# Interface swaps in a nanobody designed against RraA

The target was Regulator of RNase E activity RraA from an unclassified Bosea.

Target sequence: MNTQNLPSRPGPITVCAQLGDAARVMPPYLQFQTQPKRYRGRVATLSVFGGNRALDDALRNVCQDRVVVIDAQSQTLTSFFGQAQLGHALAGKVRAIVLFGAICGPSKLKEAVIPIIAMGITPRMAPSGSGTLIRHHFMTEIGPIQDEGPDNGQPGDYIVGSENGHVICKTTDYARVFGQNAL

Starting nanobody (both chains numbered sequentially): QVQLQESGGGLVQAGGSLRLSCAVSGSINDGLDFDWYRQAPGKQRELVASLFYIDYTEYADSVKGRFTITRDNAKNTVYLQMNSLKPEDTAVYYCHAEDLKTSDDDNWNDYWGQGTQVTVSS

Computed backbone of the complex, before any changes:
Amino acid sequence: MNTQNLPSRPGPITVCAQLGDAARVMPPYLQFQTQPKRYRGRVATLSVFGGNRALDDALRNVCQDRVVVIDAQSQTLTSFFGQAQLGHALAGKVRAIVLFGAICGPSKLKEAVIPIIAMGITPRMAPSGSGTLIRHHFMTEIGPIQDEGPDNGQPGDYIVGSENGHVICKTTDYARVFGQNAL
Amino acid sequence: QVQLQESGGGLVQAGGSLRLSCAVSGSINDGLDFDWYRQAPGKQRELVASLFYIDYTEYADSVKGRFTITRDNAKNTVYLQMNSLKPEDTAVYYCHAEDLKTSDDDNWNDYWGQGTQVTVSS
């Protein structure tokens, strides 16, 4: 490598090139809903069932400095993520949101300072309720997406995204190839 | 367009302190992450401290407990407070800003300062 121009933190094209099959390209239907065009970080995973009260609590309290991947079971006609959820995510110091589902109220969310990636937009917001579970993984068509295990020593996934695409890999593979300081 | 200008480097005795400043043209709140890097002669540039726009901080193991990265939004300035300095801290220190609104594939072409020399004598 040329030491004068060594990249500190790679984007998704570089991650794919260097990790090969260890990098998994996330589905193209996931699209930026906000102006920030890149993000990276360790993953936290949440599953939403029926309501968003527990989601709000989790975003605020247990997702600090994480890219939060939200499994709304690809529901696009009812949303679990709107302006209130953005408020909780910002207060919780969430790094970015990747939603397998739709957002509600895009005019308010477009100005968000964190990236929000989702499948689309719907005018229907889910009712308040306690249906969210904190999960350490969920399955997608590209395989499991996992956060760091609660018993330490089980590394989770790392995600890198930009306008060039969204890539997930094991945090340990990322650190092995790009160095611990690239995290 | 963001420009970064470091200051505050110099010569200091081991055990002493310095505070580096990084003056930022433009608003610090515009989705910027800030880093301090350093490069000693003959060594690769290394990450020292990071300040994410969400006010989360991280430090290299070699400086934890001794260095603190902060920002002052009213002055558009990012600081690196360096305490209990050691000869191995001798390096050129660079301020770096990562702009989340760009689509570059990596952060090497983001905003860099020109660097400020820190020399720690025995």

All structures and effects on binding reported here came from computation, not experiment.

## Round 1: Asp55Gly

Relative to the starting design, Asp55Gly was predicted to bind worse. Binder Asp55, in CDR2, had only grazed target Lys93, yet the glycine variant could not be placed reliably on the target. So faint a contact explained little, although glycine may have made the loop too flexible. The swap was dropped.

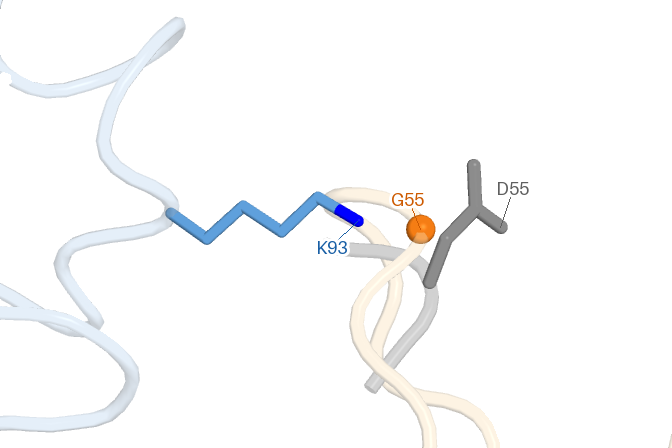
Asp55Gly near target Lys93, with the old side chain gray, the new one orange and target residues blue, as in all close-ups. The close-ups each come from a single predicted structure, whose polar contacts are dashed; the description keeps to bonds found in a majority of the models.

## Round 2: Asp35Glu + Asp55Gly + Tyr56Phe + Trp108Tyr

The Asp35Glu + Asp55Gly + Tyr56Phe + Trp108Tyr variant bound far worse in the model, and its pose was uncertain. In the binder, CDR1 Asp35 had formed a salt bridge with target Arg9, CDR2 Tyr56 had rested against target Gln64 and Asp65, and CDR3 Trp108 had covered target Asn5, Leu6 and Pro7. Three swaps were conservative but still altered reach, hydrogen bonding or ring size. Only Asp55Gly had been tested alone, so the further loss could not be apportioned.

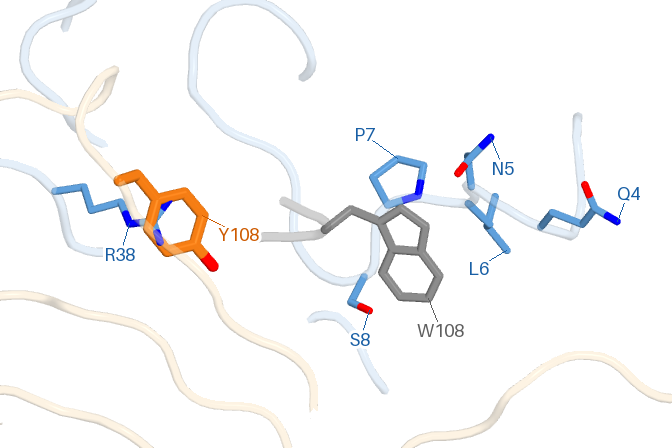
Trp108Tyr, overlaid on the earlier pose, near target Asn5, Leu6, Pro7 and Ser8.

## Round 3: Tyr56Ala

The outcome of Tyr56Ala was a large predicted loss of binding. Alanine removed the binder ring that had lain against target Gln64 and Asp65, and no dependable pose remained. A methyl group probably could not cover that surface.

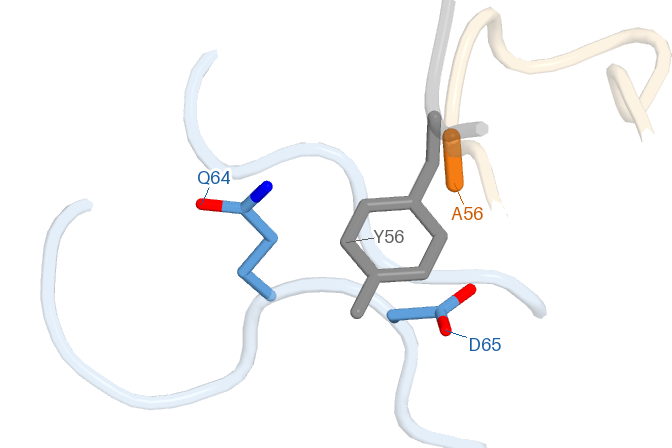
Tyr56Ala beside target Gln64 and Asp65.

## Round 4: Asp99Phe

When Asp99Phe was introduced, predicted binding weakened. Binder Asp99, in CDR3, had made only marginal contact with target Arg38, and the variant's placement was unresolved. Losing a negative charge near an arginine, or disturbing the loop with a bulky ring, could have been responsible.

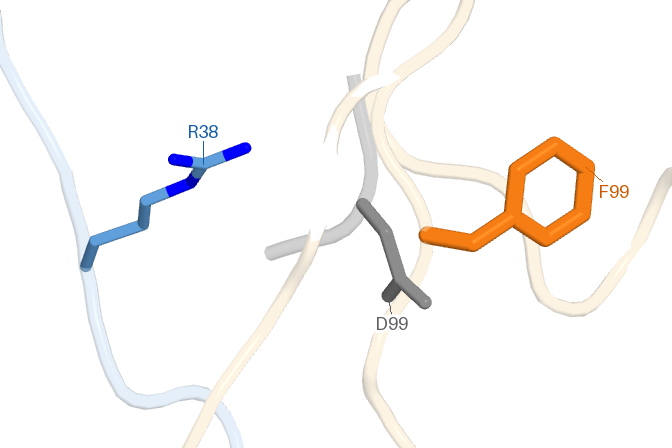
Asp99Phe, overlaid on the earlier pose, near target Arg38.

## Round 5: Ile54Arg + Thr102Pro + Asp105Asn + Asp106Tyr

Ile54Arg + Thr102Pro + Asp105Asn + Asp106Tyr ranked as a major setback for predicted binding and gave no trustworthy pose. Binder Ile54 had leaned on target Lys93, while Thr102 had only brushed target Lys37 and Arg38. Binder Asp105 had hydrogen-bonded to the backbone of target Gly11 and Ile13, and Asp106 had lain against target Pro7 and Pro10. The set put a positive charge near a lysine, constrained CDR3 and removed two acids, any of which might have hurt.

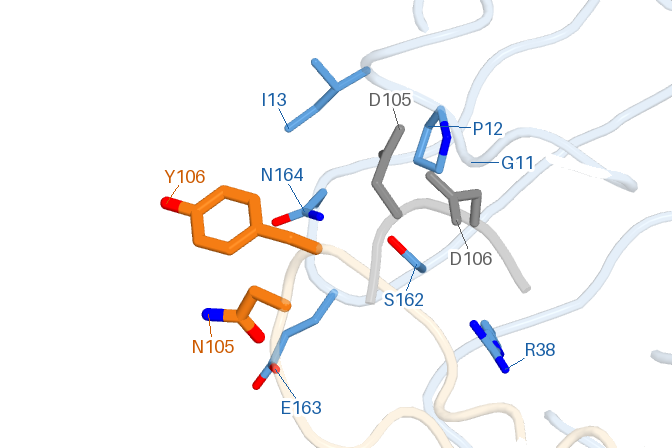
Asp105Asn and Asp106Tyr, overlaid on the earlier pose, near target Gly11, Pro12, Ile13 and Arg38.

## Round 6: Ser50Trp

With Ser50Trp, the nanobody was expected to be a looser partner. The small CDR2 serine had hydrogen-bonded to target Arg9. Tryptophan lacked its hydroxyl and may have crowded the site, though the modelled complex was too uncertain to confirm this.

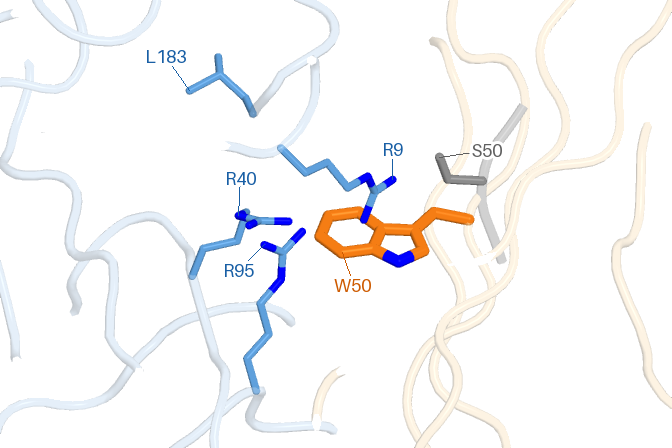
Ser50Trp near target Arg9, Arg40 and Arg95.

## Round 7: Tyr56Glu

Relative to the starting design, still the best design so far, Tyr56Glu was predicted to bind far worse, with no well-defined pose. Glutamate removed the binder ring from target Gln64 and Asp65 and could also have repelled the latter. Since uncharged alanine had also fared badly, loss of the tyrosine's packing was the simpler shared explanation.

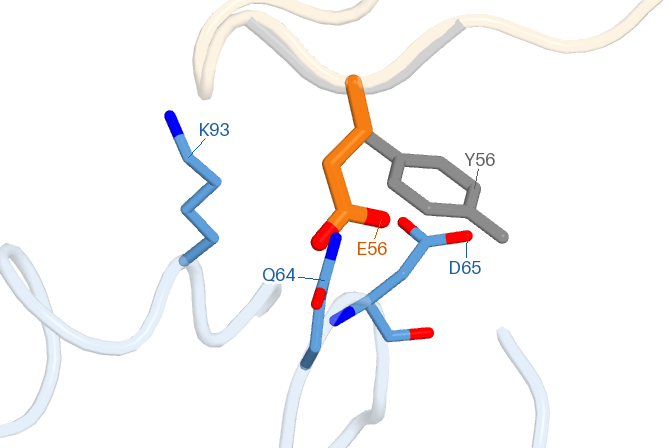
Tyr56Glu, overlaid on the earlier pose, near target Gln64, Asp65 and Lys93.

## Round 8: Asn107Asp

The Asn107Asp variant bound better in the model and became the best design so far. Binder Asn107, in CDR3, had lain against target Arg9 and hydrogen-bonded to the backbone of Ser8 and Arg9. Aspartate only skimmed Arg9, and the pose shifted.

Binder Tyr37 moved from target Ser8 to Pro7 and gained a hydrogen bond to Arg9, while the backbone of binder Thr102 bonded to target Arg38. Binder Asp106 took over from Asp105 at target Gly11 and Ile13. Binder Ser50 lost its bond to Arg9, and Glu98 its salt bridge to Arg38. The gain thus seemed to arise from the rearrangement, perhaps helped by extra negative charge facing an arginine-rich surface.

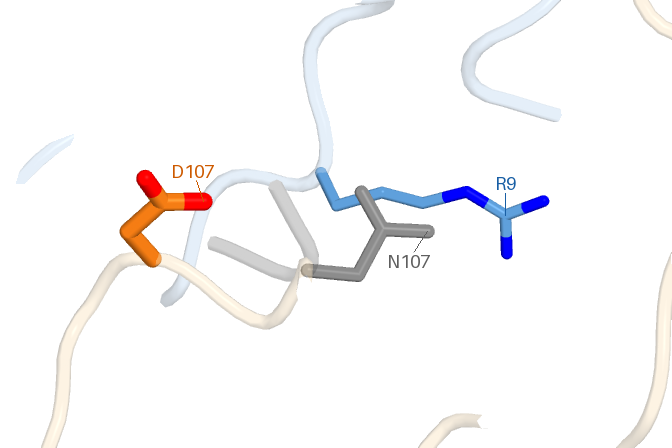
Asn107Asp near target Arg9, with the old binder overlaid on the new pose.

## Round 9: Leu100Met + Asp105Tyr + Asp106Tyr + Asp110Leu

The outcome of Leu100Met + Asp105Tyr + Asp106Tyr + Asp110Leu was a large computed loss of binding, with the pose left in doubt. Binder Leu100 had paired backbone to backbone with target Lys37 and Arg38. Binder Asp105 had lightly touched Arg38, Asp110 had formed a salt bridge with it, and Asp106 had hydrogen-bonded to target Gly11, Ile13 and Thr14. Removing three CDR3 acids plausibly disrupted this polar network, but no swap was isolated.

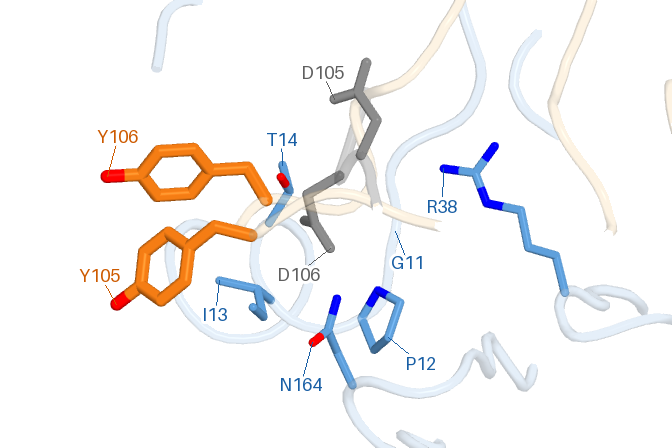
Asp105Tyr and Asp106Tyr near target Gly11, Ile13, Thr14 and Arg38.

## Round 10: Gly31Tyr + Phe52Arg + Tyr53Thr + Asp110Gln

When Gly31Tyr + Phe52Arg + Tyr53Thr + Asp110Gln was introduced, predicted binding improved greatly, and all four swaps were carried forward. In CDR1, Gly31 had made no lasting contact, whereas tyrosine settled against target Gln35, Pro36 and Val113. In CDR2, Arg52 retained phenylalanine's contact with target Arg95 and added a salt bridge to target Asp65, at the price of like charges lying close together.

Binder Thr53 only grazed target Val113, giving up tyrosine's packing against Val113 and Ile114 and its bond to the Arg95 backbone. Binder Gln110 traded the salt bridge with target Arg38 for contact with Arg9 and a hydrogen bond to the Pro7 backbone. Elsewhere, binder Ile54 gained a hydrogen bond to target Lys93, and Ser103 and Asp106 to Arg38, while Asp35 lost its salt bridge with Arg9. The added aromatic surface and new charge pair were plausible contributors, but the credit belonged to the set.

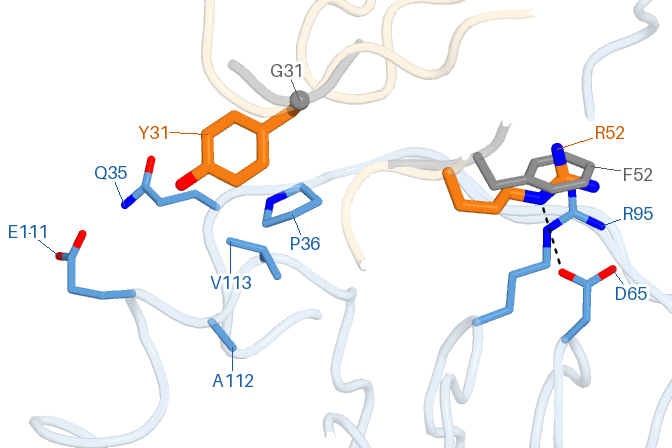
Gly31Tyr and Phe52Arg near target Gln35, Pro36, Asp65, Arg95 and Val113.

## Round 11: Leu100Ala

Leu100Ala ranked as a gain for predicted binding and was kept. Alanine preserved the backbone hydrogen bonds to target Lys37 and Arg38, and binder Asp35 recovered its salt bridge with target Arg9. This position appeared to work through its main chain, and a smaller side chain may have let the interface settle.

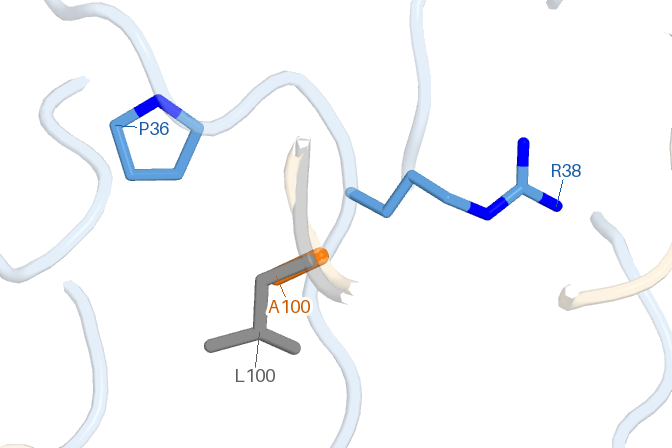
Leu100Ala beside target Pro36 and Arg38.

## Round 12: Arg52Ile + Ile54Phe + Ala100Val + Asp106Arg

With Arg52Ile + Ile54Phe + Ala100Val + Asp106Arg, the nanobody was expected to be a much looser partner than the best design so far, and no credible pose emerged. The set removed binder Arg52's bridge to target Asp65, enlarged Ile54 beside target Lys93 and Ile114, and added branching at position 100. It also reversed the charge of binder Asp106, which had hydrogen-bonded to target Ile13, Thr14, Arg38 and Asn164. These effects could not be separated.

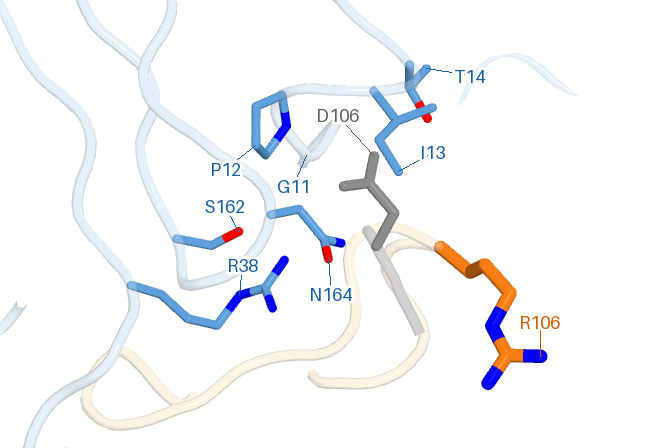
Asp106Arg, overlaid on the earlier pose, near target Ile13, Thr14, Arg38 and Asn164.

## Round 13: Glu98Tyr + Asp105Trp + Asp106Tyr + Gln110Trp

Relative to the best design so far, Glu98Tyr + Asp105Trp + Asp106Tyr + Gln110Trp was predicted to bind far worse, and its placement was unreliable. Binder Glu98 had formed salt bridges with target Arg9 and Arg40, the Asp105 backbone had bonded to target Arg38, and Gln110 to target Ser8. Filling these positions and 106 with aromatics probably crowded CDR3 while stripping away charge that complemented the target.

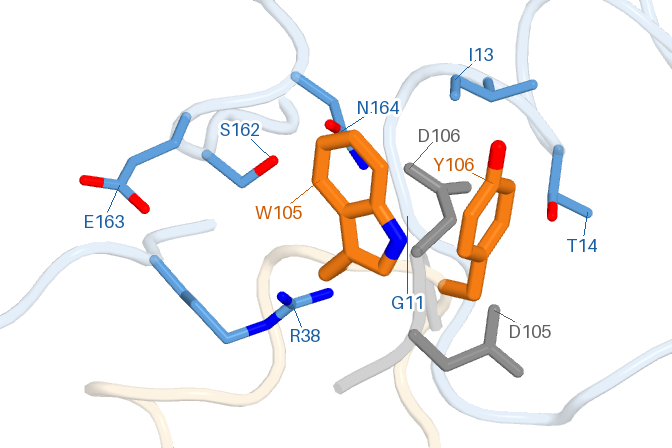
Asp105Trp and Asp106Tyr, overlaid on the earlier pose, near target Ile13, Thr14, Arg38 and Asn164.

## Round 14: Trp108Ala

The Trp108Ala variant bound worse in the model. By this stage, binder Trp108 lay against target Arg9, Arg38, Tyr39 and Arg40 and paired with the Arg9 backbone. Alanine kept no persistent contact. Binder Tyr37, Arg45 and Trp112 found new contacts at target Leu6 and Pro7, but these apparently did not make up for the broad indole ring and for contacts lost elsewhere.

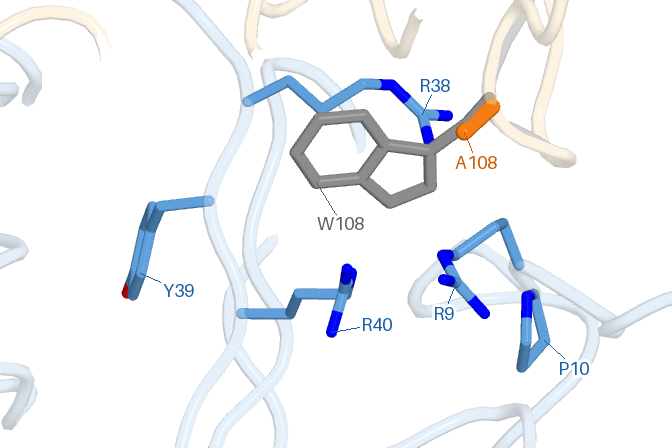
Trp108Ala near target Arg9, Arg38, Tyr39 and Arg40.

## Round 15: Asp106Trp

The outcome of Asp106Trp was a large predicted loss of binding. Tryptophan kept only the packing against target Ile13, losing aspartate's hydrogen bonds to Ile13, Thr14, Arg38 and Asn164. Neighbouring binder Asp107 also left target Pro10 and Gly11. This single swap suggested that the site needed a compact hydrogen-bond acceptor, consistent with the poor predictions for every set that placed tyrosine or arginine there.

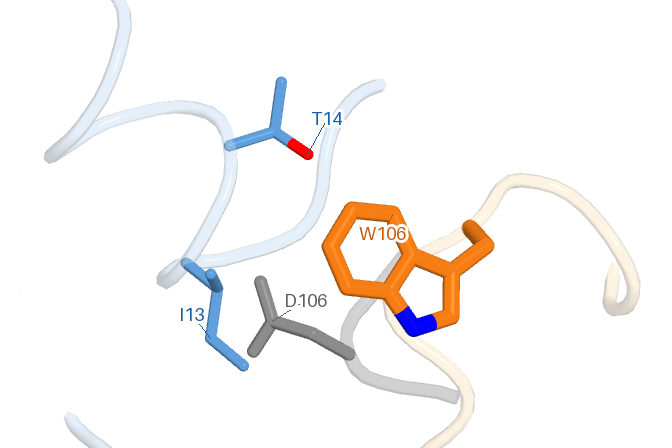
Asp106Trp near target Ile13 and Thr14, with the old binder overlaid on the new pose.

## Final design

The best design overall came from round 11 and carried Gly31Tyr + Phe52Arg + Tyr53Thr + Leu100Ala + Asn107Asp + Asp110Gln. It was predicted to bind far better than the start, with a confidently modelled interface.

Final sequence: QVQLQESGGGLVQAGGSLRLSCAVSGSINDYLDFDWYRQAPGKQRELVASLRTIDYTEYADSVKGRFTITRDNAKNTVYLQMNSLKPEDTAVYYCHAEDAKTSDDDDWNQYWGQGTQVTVSS

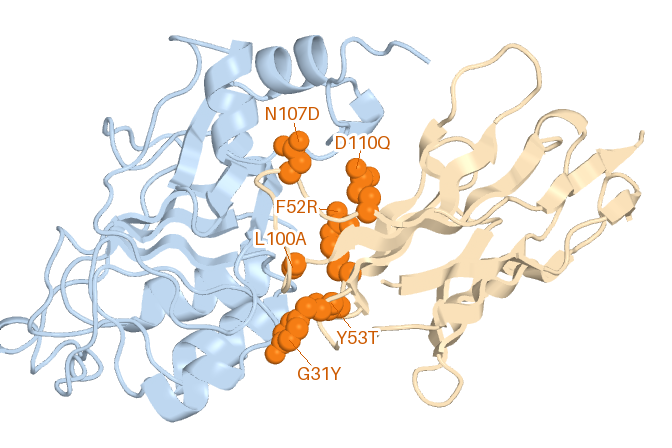
The final complex, with the target pale blue, the binder pale orange and side chains that differ from the start as orange spheres.

## What the target wants from a binder

The predictions favored an acidic CDR3 facing target Arg9, Arg38, Arg40 and the loop leading into Ile13 and Thr14. Single swaps supported aspartate at binder positions 106 and 107, a broad aromatic at 108, and a small residue at 100, where the backbone made the bonds. Binder Asp35 and Glu98 supplied salt bridges, though neither was tested alone.

Outside CDR3, the predictions favored keeping binder Tyr56 against target Gln64, Asp65 and Lys93. Binder Tyr31 over target Pro36 and Val113, Arg52 opposite target Asp65, Thr53 and Gln110 were supported only as a group.

The changes to avoid, by these predictions, were bulky residues at binder positions 50, 99 and 106, glycine at 55, loss of the rings at 56 or 108, and replacement of several CDR3 acids at once.